# A minibinder against ClpS

The target is bacterial ClpS, an adaptor that delivers proteins to the Clp protease. The binding site spans a loop and the faces of two neighboring helices, and the binder is a helical protein of 94 residues.

Target sequence: MADETTVTHGDLTGIDTDVDVIDDITTAAKVILYNDEIHTFEDVINQLIKAIDCTLEKAESLTWEVHTNGKAVVFSGEIHDCLKVSSILEEIALHTQIEY

Starting binder: SRELERFMRSALAEARYGGNVPFYRALKKLVNLIRRRLREGKSREEVIEAAERQVASFARSYRRFAPGYGFTAESIERDLALFAEIFRQMAERI

The predicted pose of the binder on its target:
């Protein structure tokens, strides 16, 4: 497993070590949140604050972006953190996807 | 009711044809909220109260963020007046 996580990780992921590349070609993973026809704006806003610990203003902006564009990148980070964010968003059945 | 459902389907079709995506999606969310609350057996007053909160939430977000997408203040207020009128007519039929 460790080799799978790395590369980038820790540092980008901390494993290891060679992943401290100044050129961000090894970009962080991303959590994509998709629009749906069920959740209210308040549902999405509150869950974003819970999942990514952002300001109300940021959560509102992301919620609007999801509503208007159909989806948005709501978080970028190490894969481990993206899995946690996705898990929290999906607690209320929001639809997410993680991209590398 | 049949009259409410007919009105909601007509309003959604017109909004979809009009091409304002955030408006259409907000109306669809409102319609789905009303449908869900009625299926759950909520009272008319409970359904209207929940819908009013959603209308207010959409209006606040639309005013705040739609200018960044090129909508004018005048068109935003016109759109919100229409949205509120559609809701008023749905509420009459609930």
């Amino acid at each position: 497993m460790a080799d799978e996580t790395t590369v980038t990780h820790g540092d980008l992921t901390g494993i290891d070590t060679d992943v401290d590349v100044i050129d961000d070609i090894t970009t962080a993973a991303k959590v994509i949140l998709y629009n749906d026809e069920i959740h209210t704006f308040e549902d999405v806003i509150n869950q974003l604050i819970k999942a990514i610990d952002c300001t109300l203003e940021k959560a509102e902006s992301l919620t609007w972006e999801v509503h208007t564009n159909g989806k948005a990148v709501v978080f970028s980070g190490e894969i481990h953190d993206c899995l946690k964010v996705s898990s929290i968003l999906e607690e209320i059945a929001l639809h997410t996807q993680i991209e590398y | 009711s049949r009259e409410l459902e007919r009105f909601m389907r007509s309003a959604l079709a017109e909004a979809r044809y009009g091409g304002n995506v955030p408006f259409y999606r907000a109306l669809k969310k409102l319609v789905n909220l009303i449908r869900r609350r009625l299926r759950e057996g909520k009272s008319r007053e409970e359904v209207i109260e929940a819908a009013e909160r959603q209308v207010a939430s959409f209006a606040r977000s639309y005013r705040r963020f739609a200018p960044g997408y090129g909508f004018t203040a005048e068109s935003i207020e016109r759109d919100l007046a229409l949205f509120a009128e559609i809701f008023r007519q749905m509420a009459e039929r609930i």

On the target, the loop runs from N35 to T40, and the helices display aromatic F41 and W64 among several glutamates. The binder's helix 2 faces the loop and target H67, while its helix 3 lies across the aromatic residues.

All structures and binding effects described here come from computation, not from experiments. Each mutant is made from, and compared with, the working design, meaning the best design up to that point.

## Helix 3 and the target's helical face

What happens when F65K replaces a helix 3 phenylalanine with lysine?

Result: The mutant is predicted to bind far more weakly and is set aside. Binder F65 rests against target E60, S61 and W64, whereas the lysine mutant cannot be placed reliably. A flexible, charged chain is probably a poor substitute for a ring here, even with glutamates nearby.

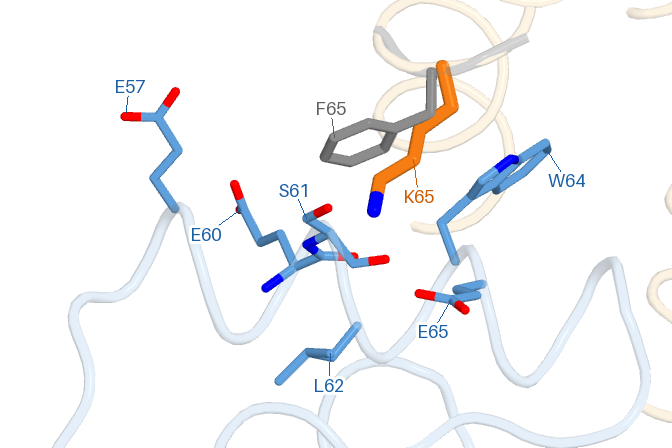
F65K is laid onto the earlier pose, with the old side chain gray, the new one orange and target residues, including E60, S61 and W64, blue. Only one of the repeated predictions is pictured each time, with dashes for its possible hydrogen bonds; only those that persist from model to model count as bonds in the text.

How does A66G, which removes a methyl group from helix 3, affect binding?

Result: Predicted binding is much tighter, and A66G enters the working design. The alanine lies against target W64, which glycine only grazes. Elsewhere, binder K29 trades hydrogen bonds to the backbone of target D36 and H39 for bonding to H67, binder Q54 bonds to the backbone of target F41, and binder F58 loses contact with F41. Glycine may let the helix settle differently, though the contacts do not clearly explain so large a gain.

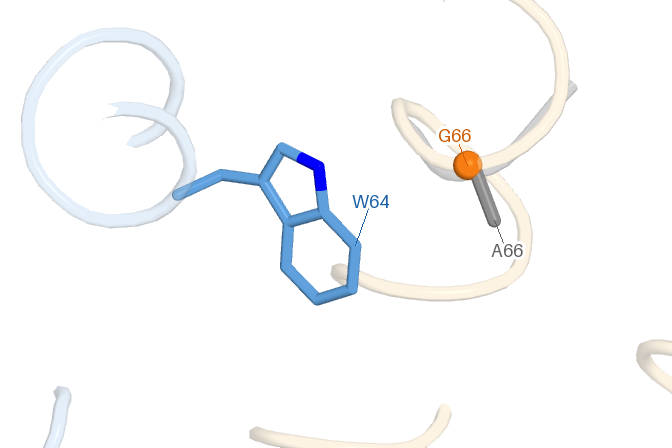
A66G is shown beside target W64.

What does Y69R, from tyrosine to arginine, do farther along helix 3?

Result: This mutant is expected to bind more weakly, so Y69 stays. Tyrosine sits against target W64 and T68, while arginine only skims them and nearby E65 and N69. Binder P22 also shifts its contact from target W64 to T68. The tyrosine ring seems to provide a fit that arginine cannot.

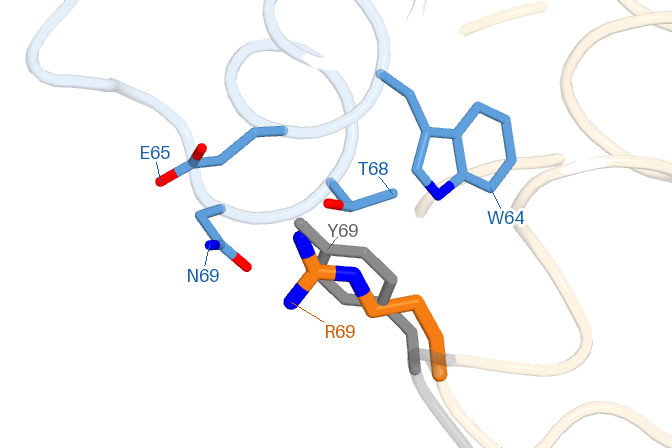
Y69R appears with target W64, E65, T68 and N69.

What follows when Q54L makes a polar helix 3 position hydrophobic?

Result: The mutant is predicted to bind more tightly and becomes the working design. Glutamine contacts target T40 and hydrogen-bonds to the F41 backbone, whereas leucine just brushes T40. However, binder F58 regains target F41, and binder K29 returns to the backbone of target D36 and H39, giving up bonds to N35 and H67. The benefit may therefore be indirect and depend on the surrounding residues.

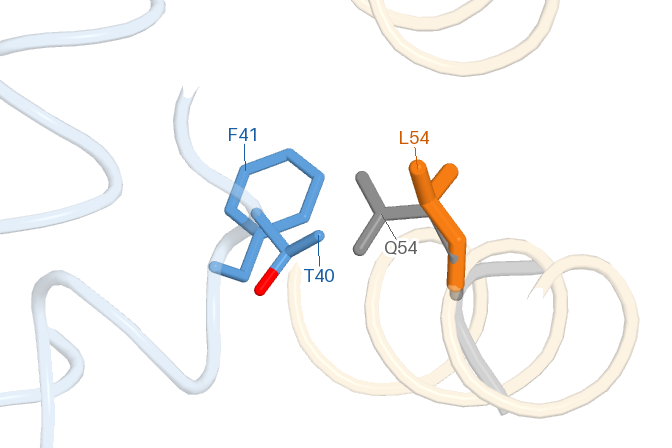
Q54L is shown near target T40 and F41.

How does the larger ring of F65W compare?

Result: Predicted binding is about the same, and F65 is retained. Tryptophan keeps the contacts with target E60, S61 and W64 and reaches E57, while binder R64 loses its hold on target E57 and E60. Either aromatic ring appears able to cover this patch.

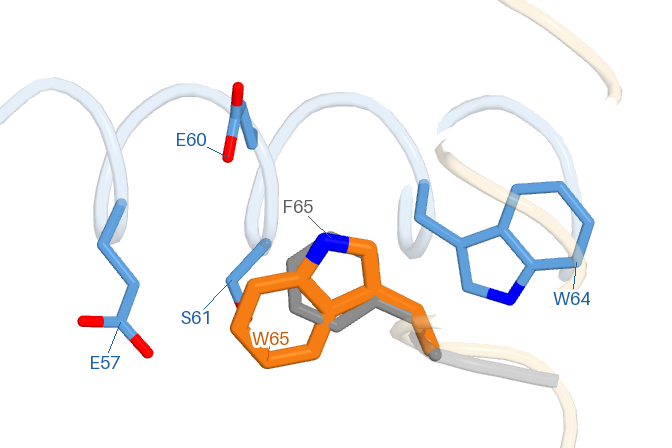
F65W is drawn with target E57, E60, S61 and W64.

What about R64K, which exchanges one positive side chain for another on helix 3?

Result: Computed binding hardly changes, so R64 remains. Lysine, like arginine, leans on target E57 and forms a salt bridge with E60, consistent with the similar outcome.

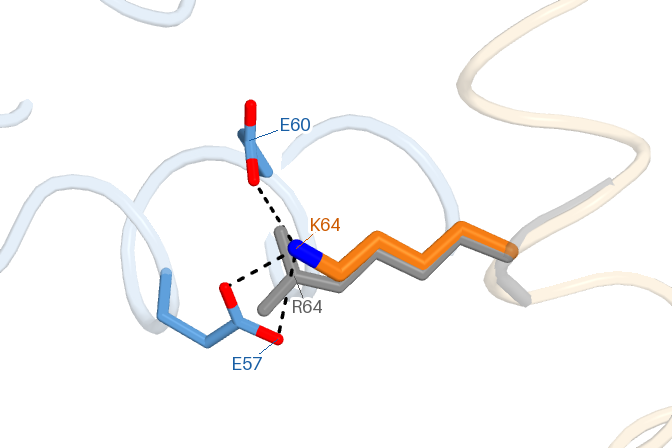
R64K is shown with target E57 and E60.

How does Y69W fare, with tryptophan in place of tyrosine?

Result: It is predicted to bind more weakly and is not kept. Tryptophan preserves the contacts with target W64 and T68 and adds E65 and N69. The contacts do not explain the decline, a reminder that touching more of the target need not mean a better fit.

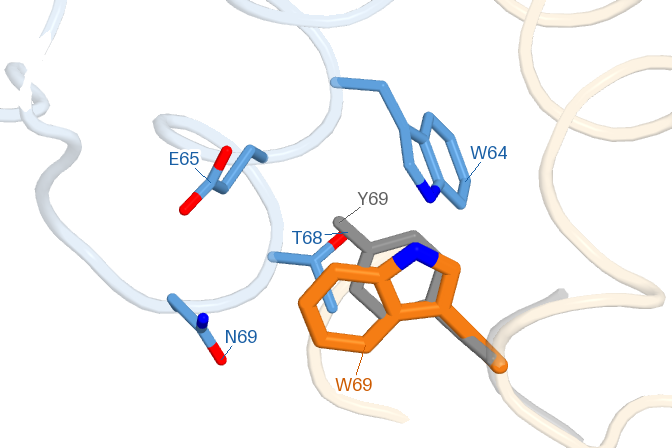
Y69W appears beside target W64, E65, T68 and N69.

What happens when S61F puts a ring in place of a small helix 3 serine?

Result: The prediction is essentially unchanged, and the serine stays. Binder S61 touches target W64, while phenylalanine also reaches F41, I45 and E60. Meanwhile, binder S57 loses contact with target F41, and binder R64 with target E57, so gains and losses may cancel.

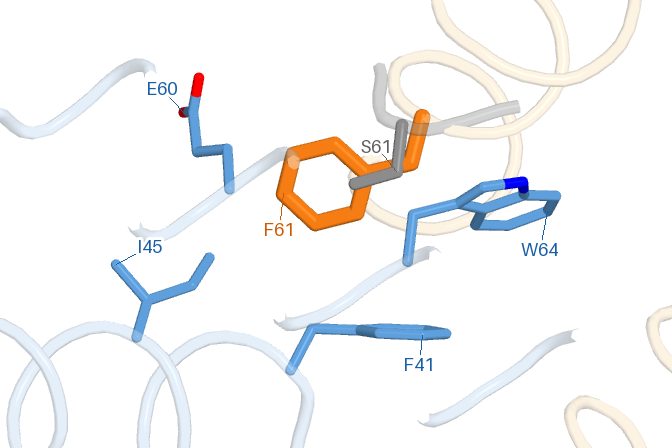
S61F is shown among target F41, I45, E60 and W64.

What is the effect of R64N, which shortens the side chain and removes its charge?

Result: The mutant is expected to bind about as tightly, leaving the working design unchanged. Asparagine makes no lasting contact, giving up target E57 and the salt bridge to E60, while binder R36 gains a hydrogen bond to the backbone of target I38. The salt bridge probably contributes little, or is easily compensated.

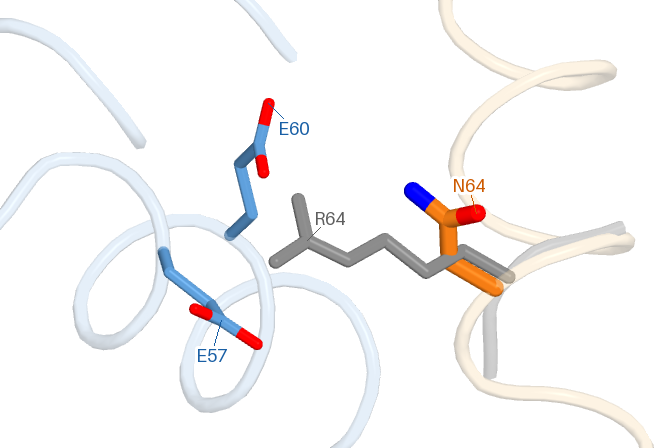
R64N is drawn near target E57 and E60.

How does F58V, from phenylalanine to valine in the middle of helix 3, turn out?

Result: Modelled binding is far weaker, so F58 is kept. Its ring spans target F41 and W64, whereas valine scarcely reaches F41. Binder P22 also loses target W64, and binder K29 loses target H67. The ring likely fills a central hydrophobic space and helps seat helix 2 as well.

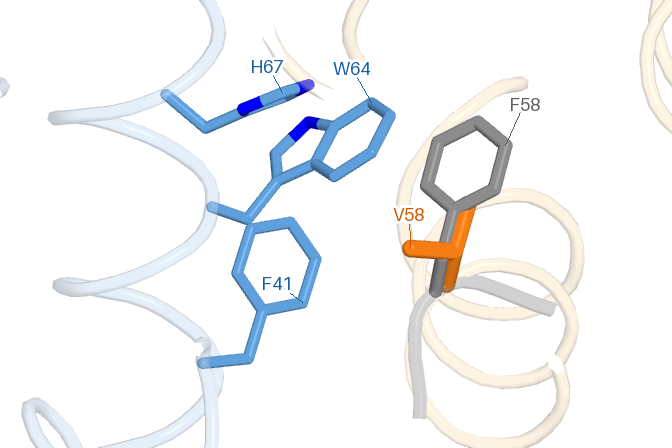
F58V is shown with target F41, W64 and H67.

What does a small polar amide do in F65N?

Result: This mutant is predicted to bind much more weakly and is dropped. The ring that covers target E60, S61 and W64 is gone, and no dependable binding arrangement emerges. Together with the lysine and tryptophan mutants, this suggests that binder position 65 needs a broad, largely nonpolar surface.

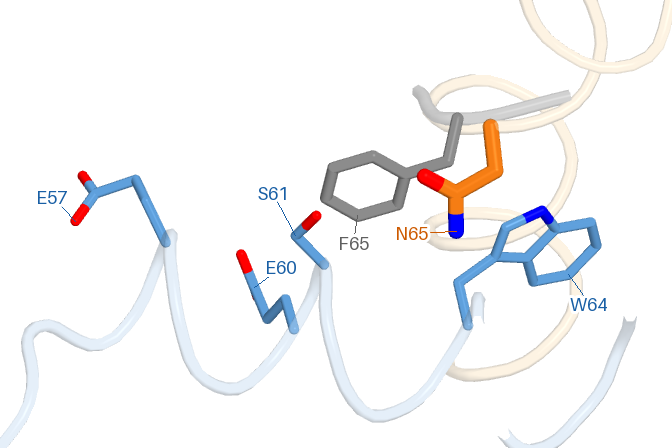
F65N is overlaid on the earlier pose beside target E57, E60, S61 and W64.

## Helix 2 and the target's loop

What happens when K28I replaces a helix 2 lysine with isoleucine?

Result: Predicted binding stays about level, and K28 remains. Isoleucine still lies against target E37 but cannot form lysine's salt bridge with it. Binder K29 gains a salt bridge to target D36, which may make up the difference.

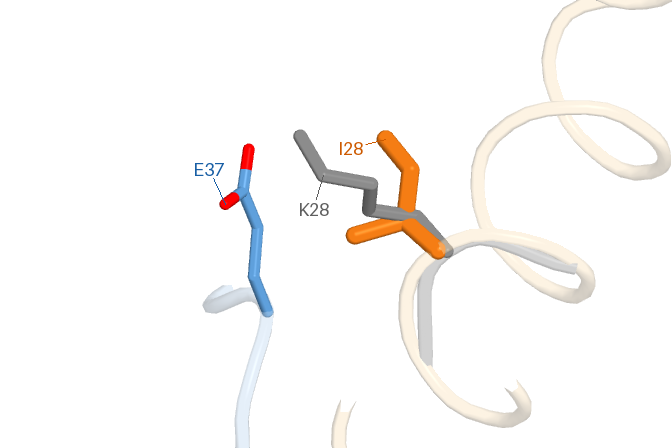
K28I is shown next to target E37.

And K29Y, which turns the neighboring lysine into tyrosine?

Result: Far weaker binding is predicted, so K29 stays. The lysine hydrogen-bonds to the backbone of target D36 and H39 and runs alongside E37 and H67. With tyrosine, the binder's placement is uncertain. A slender chain with a positive tip probably suits the loop's backbone oxygens better than a bulky, neutral ring does.

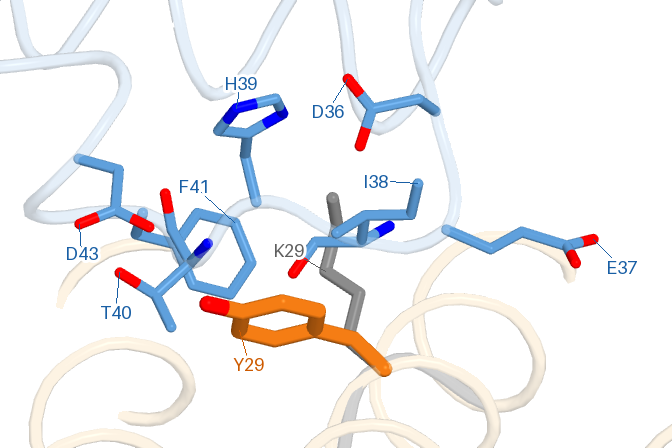
K29Y is laid onto the earlier pose, with target D36 through F41 and D43.

## Helix 3 near target F41 and the glutamates

How does R60K, from arginine to lysine on helix 3, compare?

Result: Expected binding is much the same, and the mutation is not carried forward. Arginine makes only glancing contact with target E42, while lysine forms a salt bridge with target E60. As at binder position 64, a charge pair seems worth little, perhaps because water competes for both partners.

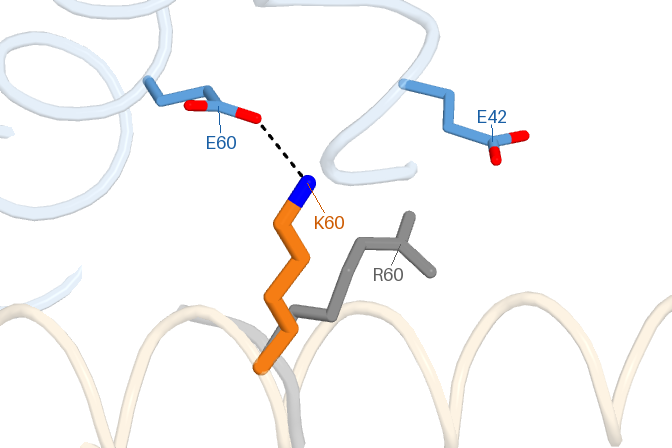
R60K is drawn with target E42 and E60.

What happens when S57W replaces a helix 3 serine with tryptophan?

Result: The mutant is predicted to bind more tightly, and S57W joins A66G and Q54L in the working design. Serine touches only target F41, but tryptophan spreads across F41, E42, I45 and E60. Binder L54 now meets target F41 too, and binder R36 bonds to the backbone of target I38. The broad ring plausibly buries hydrophobic surface that serine leaves open.

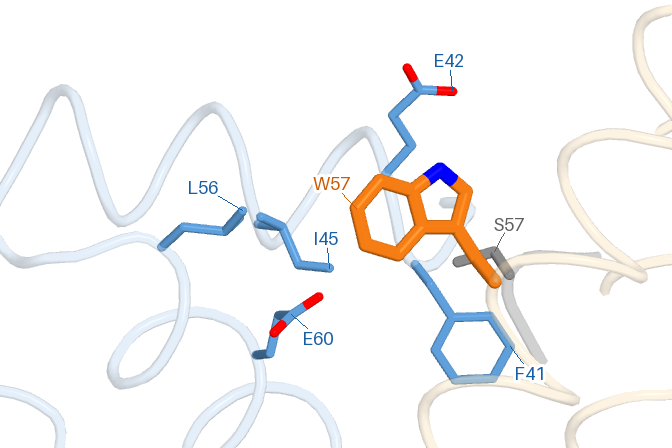
S57W is shown with target F41, E42, I45, L56 and E60.

What does S61L do, placing leucine one helical turn from binder W57?

Result: Computed binding is much weaker, and the serine is retained. The binder shifts position, so that its residue 61 meets target I22 instead of W64, and binder K29 loses contact with target E37 and H67. Size alone is an unlikely cause, since phenylalanine is tolerated alongside binder S57. Leucine's branched shape or crowding by W57 could be responsible, and these mutants do not separate the two.

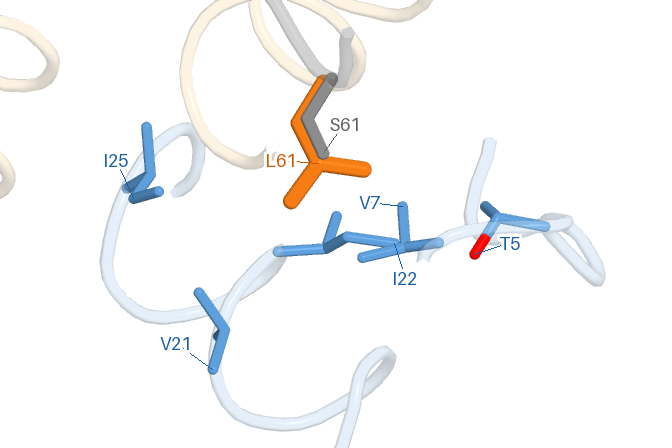
S61L is shown with the old binder laid onto the new pose, near target T5, V7, V21, I22 and I25.

## Around the target's loop and H67

How does K29Y fare in a binder that carries W57?

Result: It is again predicted to bind far more weakly and is set aside. Tyrosine keeps the contacts with target E37, F41 and H67 and the bond to the D36 backbone, but bonds to N35 in place of the H39 backbone. Binder N32 loses its bond to target E37, and binder L33 and L54 lose target T40. The ring may wedge its neighbors away from the loop.

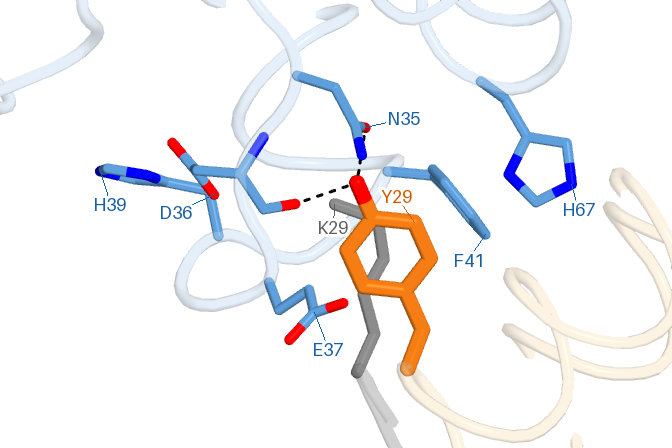
K29Y appears with target N35, D36, E37, H39, F41 and H67.

What happens when L54Q puts glutamine back on helix 3?

Result: Predicted binding is nearly unchanged, so L54 stays. Leucine rests on target T40 and F41, while glutamine keeps T40 and hydrogen-bonds to the F41 backbone. Binder K29 switches its bonds from target D36 and H39 to N35 and H67. Leucine's earlier advantage thus seems to depend on context, perhaps fading once binder W57 covers target F41.

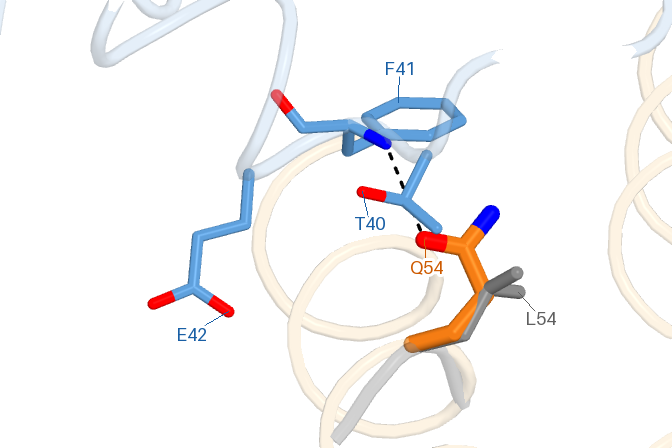
L54Q is drawn beside target T40, F41 and E42.

What is the effect of R25I, from arginine to isoleucine on helix 2?

Result: The mutant is expected to bind far more weakly, and R25 is kept. Both side chains touch target H67, but only arginine hydrogen-bonds to the backbone of H67 and T68. Binder K29 also loses contact with target H67. Arginine likely anchors helix 2 by reaching free backbone oxygens near the end of the target helix.

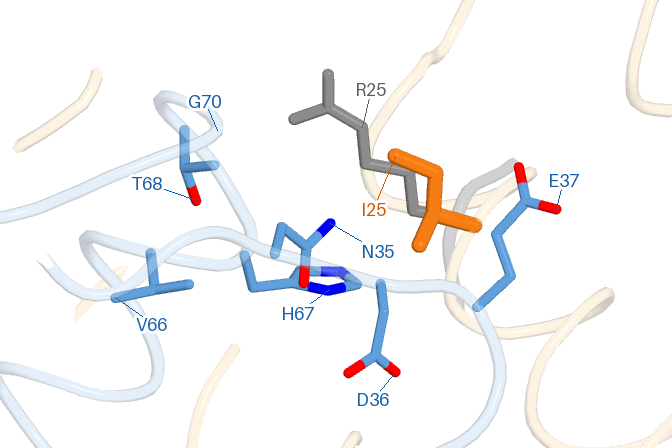
R25I is shown with target residues including E37, V66, H67 and T68.

## The whole interface

The best design in the series carries Q54L, S57W and A66G. It is predicted to bind far more tightly than the starting binder, and its interface is modelled with confidence.

Final binder: SRELERFMRSALAEARYGGNVPFYRALKKLVNLIRRRLREGKSREEVIEAAERLVAWFARSYRRFGPGYGFTAESIERDLALFAEIFRQMAERI

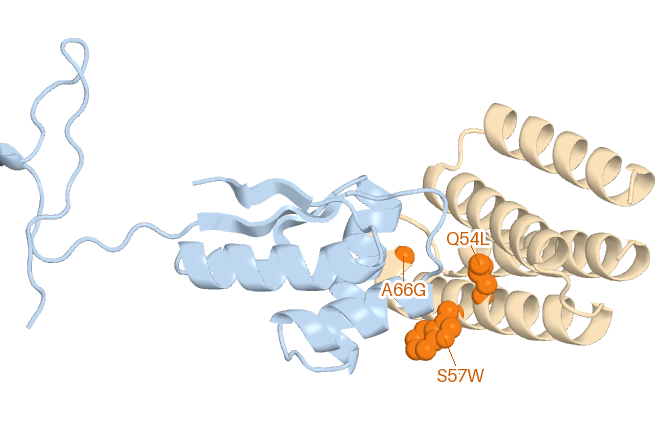
The final complex has the target in pale blue and the binder in pale orange, with side chains that differ from the start as orange spheres.

The predictions favor aromatic side chains on helix 3 covering the target's F41 and W64. Binder F58 bridges the two, W57 extends the cover to target I45, and binder position 65 takes phenylalanine or tryptophan. Beside target W64, glycine is strongly preferred to alanine at binder position 66, and tyrosine does better than arginine or tryptophan at 69. Leucine at binder position 54 helps in one setting, but glutamine does about as well once W57 is present.

On helix 2, the predictions favor long, positive side chains that hydrogen-bond to the target's backbone, with binder R25 at the helix end and K29 in the loop. Side-chain salt bridges appear less important, since binder positions 28, 60 and 64 tolerate the substitutions tried.

The changes predicted to cost most are a polar or charged residue at binder position 65, valine at 58, isoleucine at 25, tyrosine at 29, and leucine at 61 alongside W57. Added bulk is favored only where it fits around the central rings and leaves the backbone hydrogen bonds in place.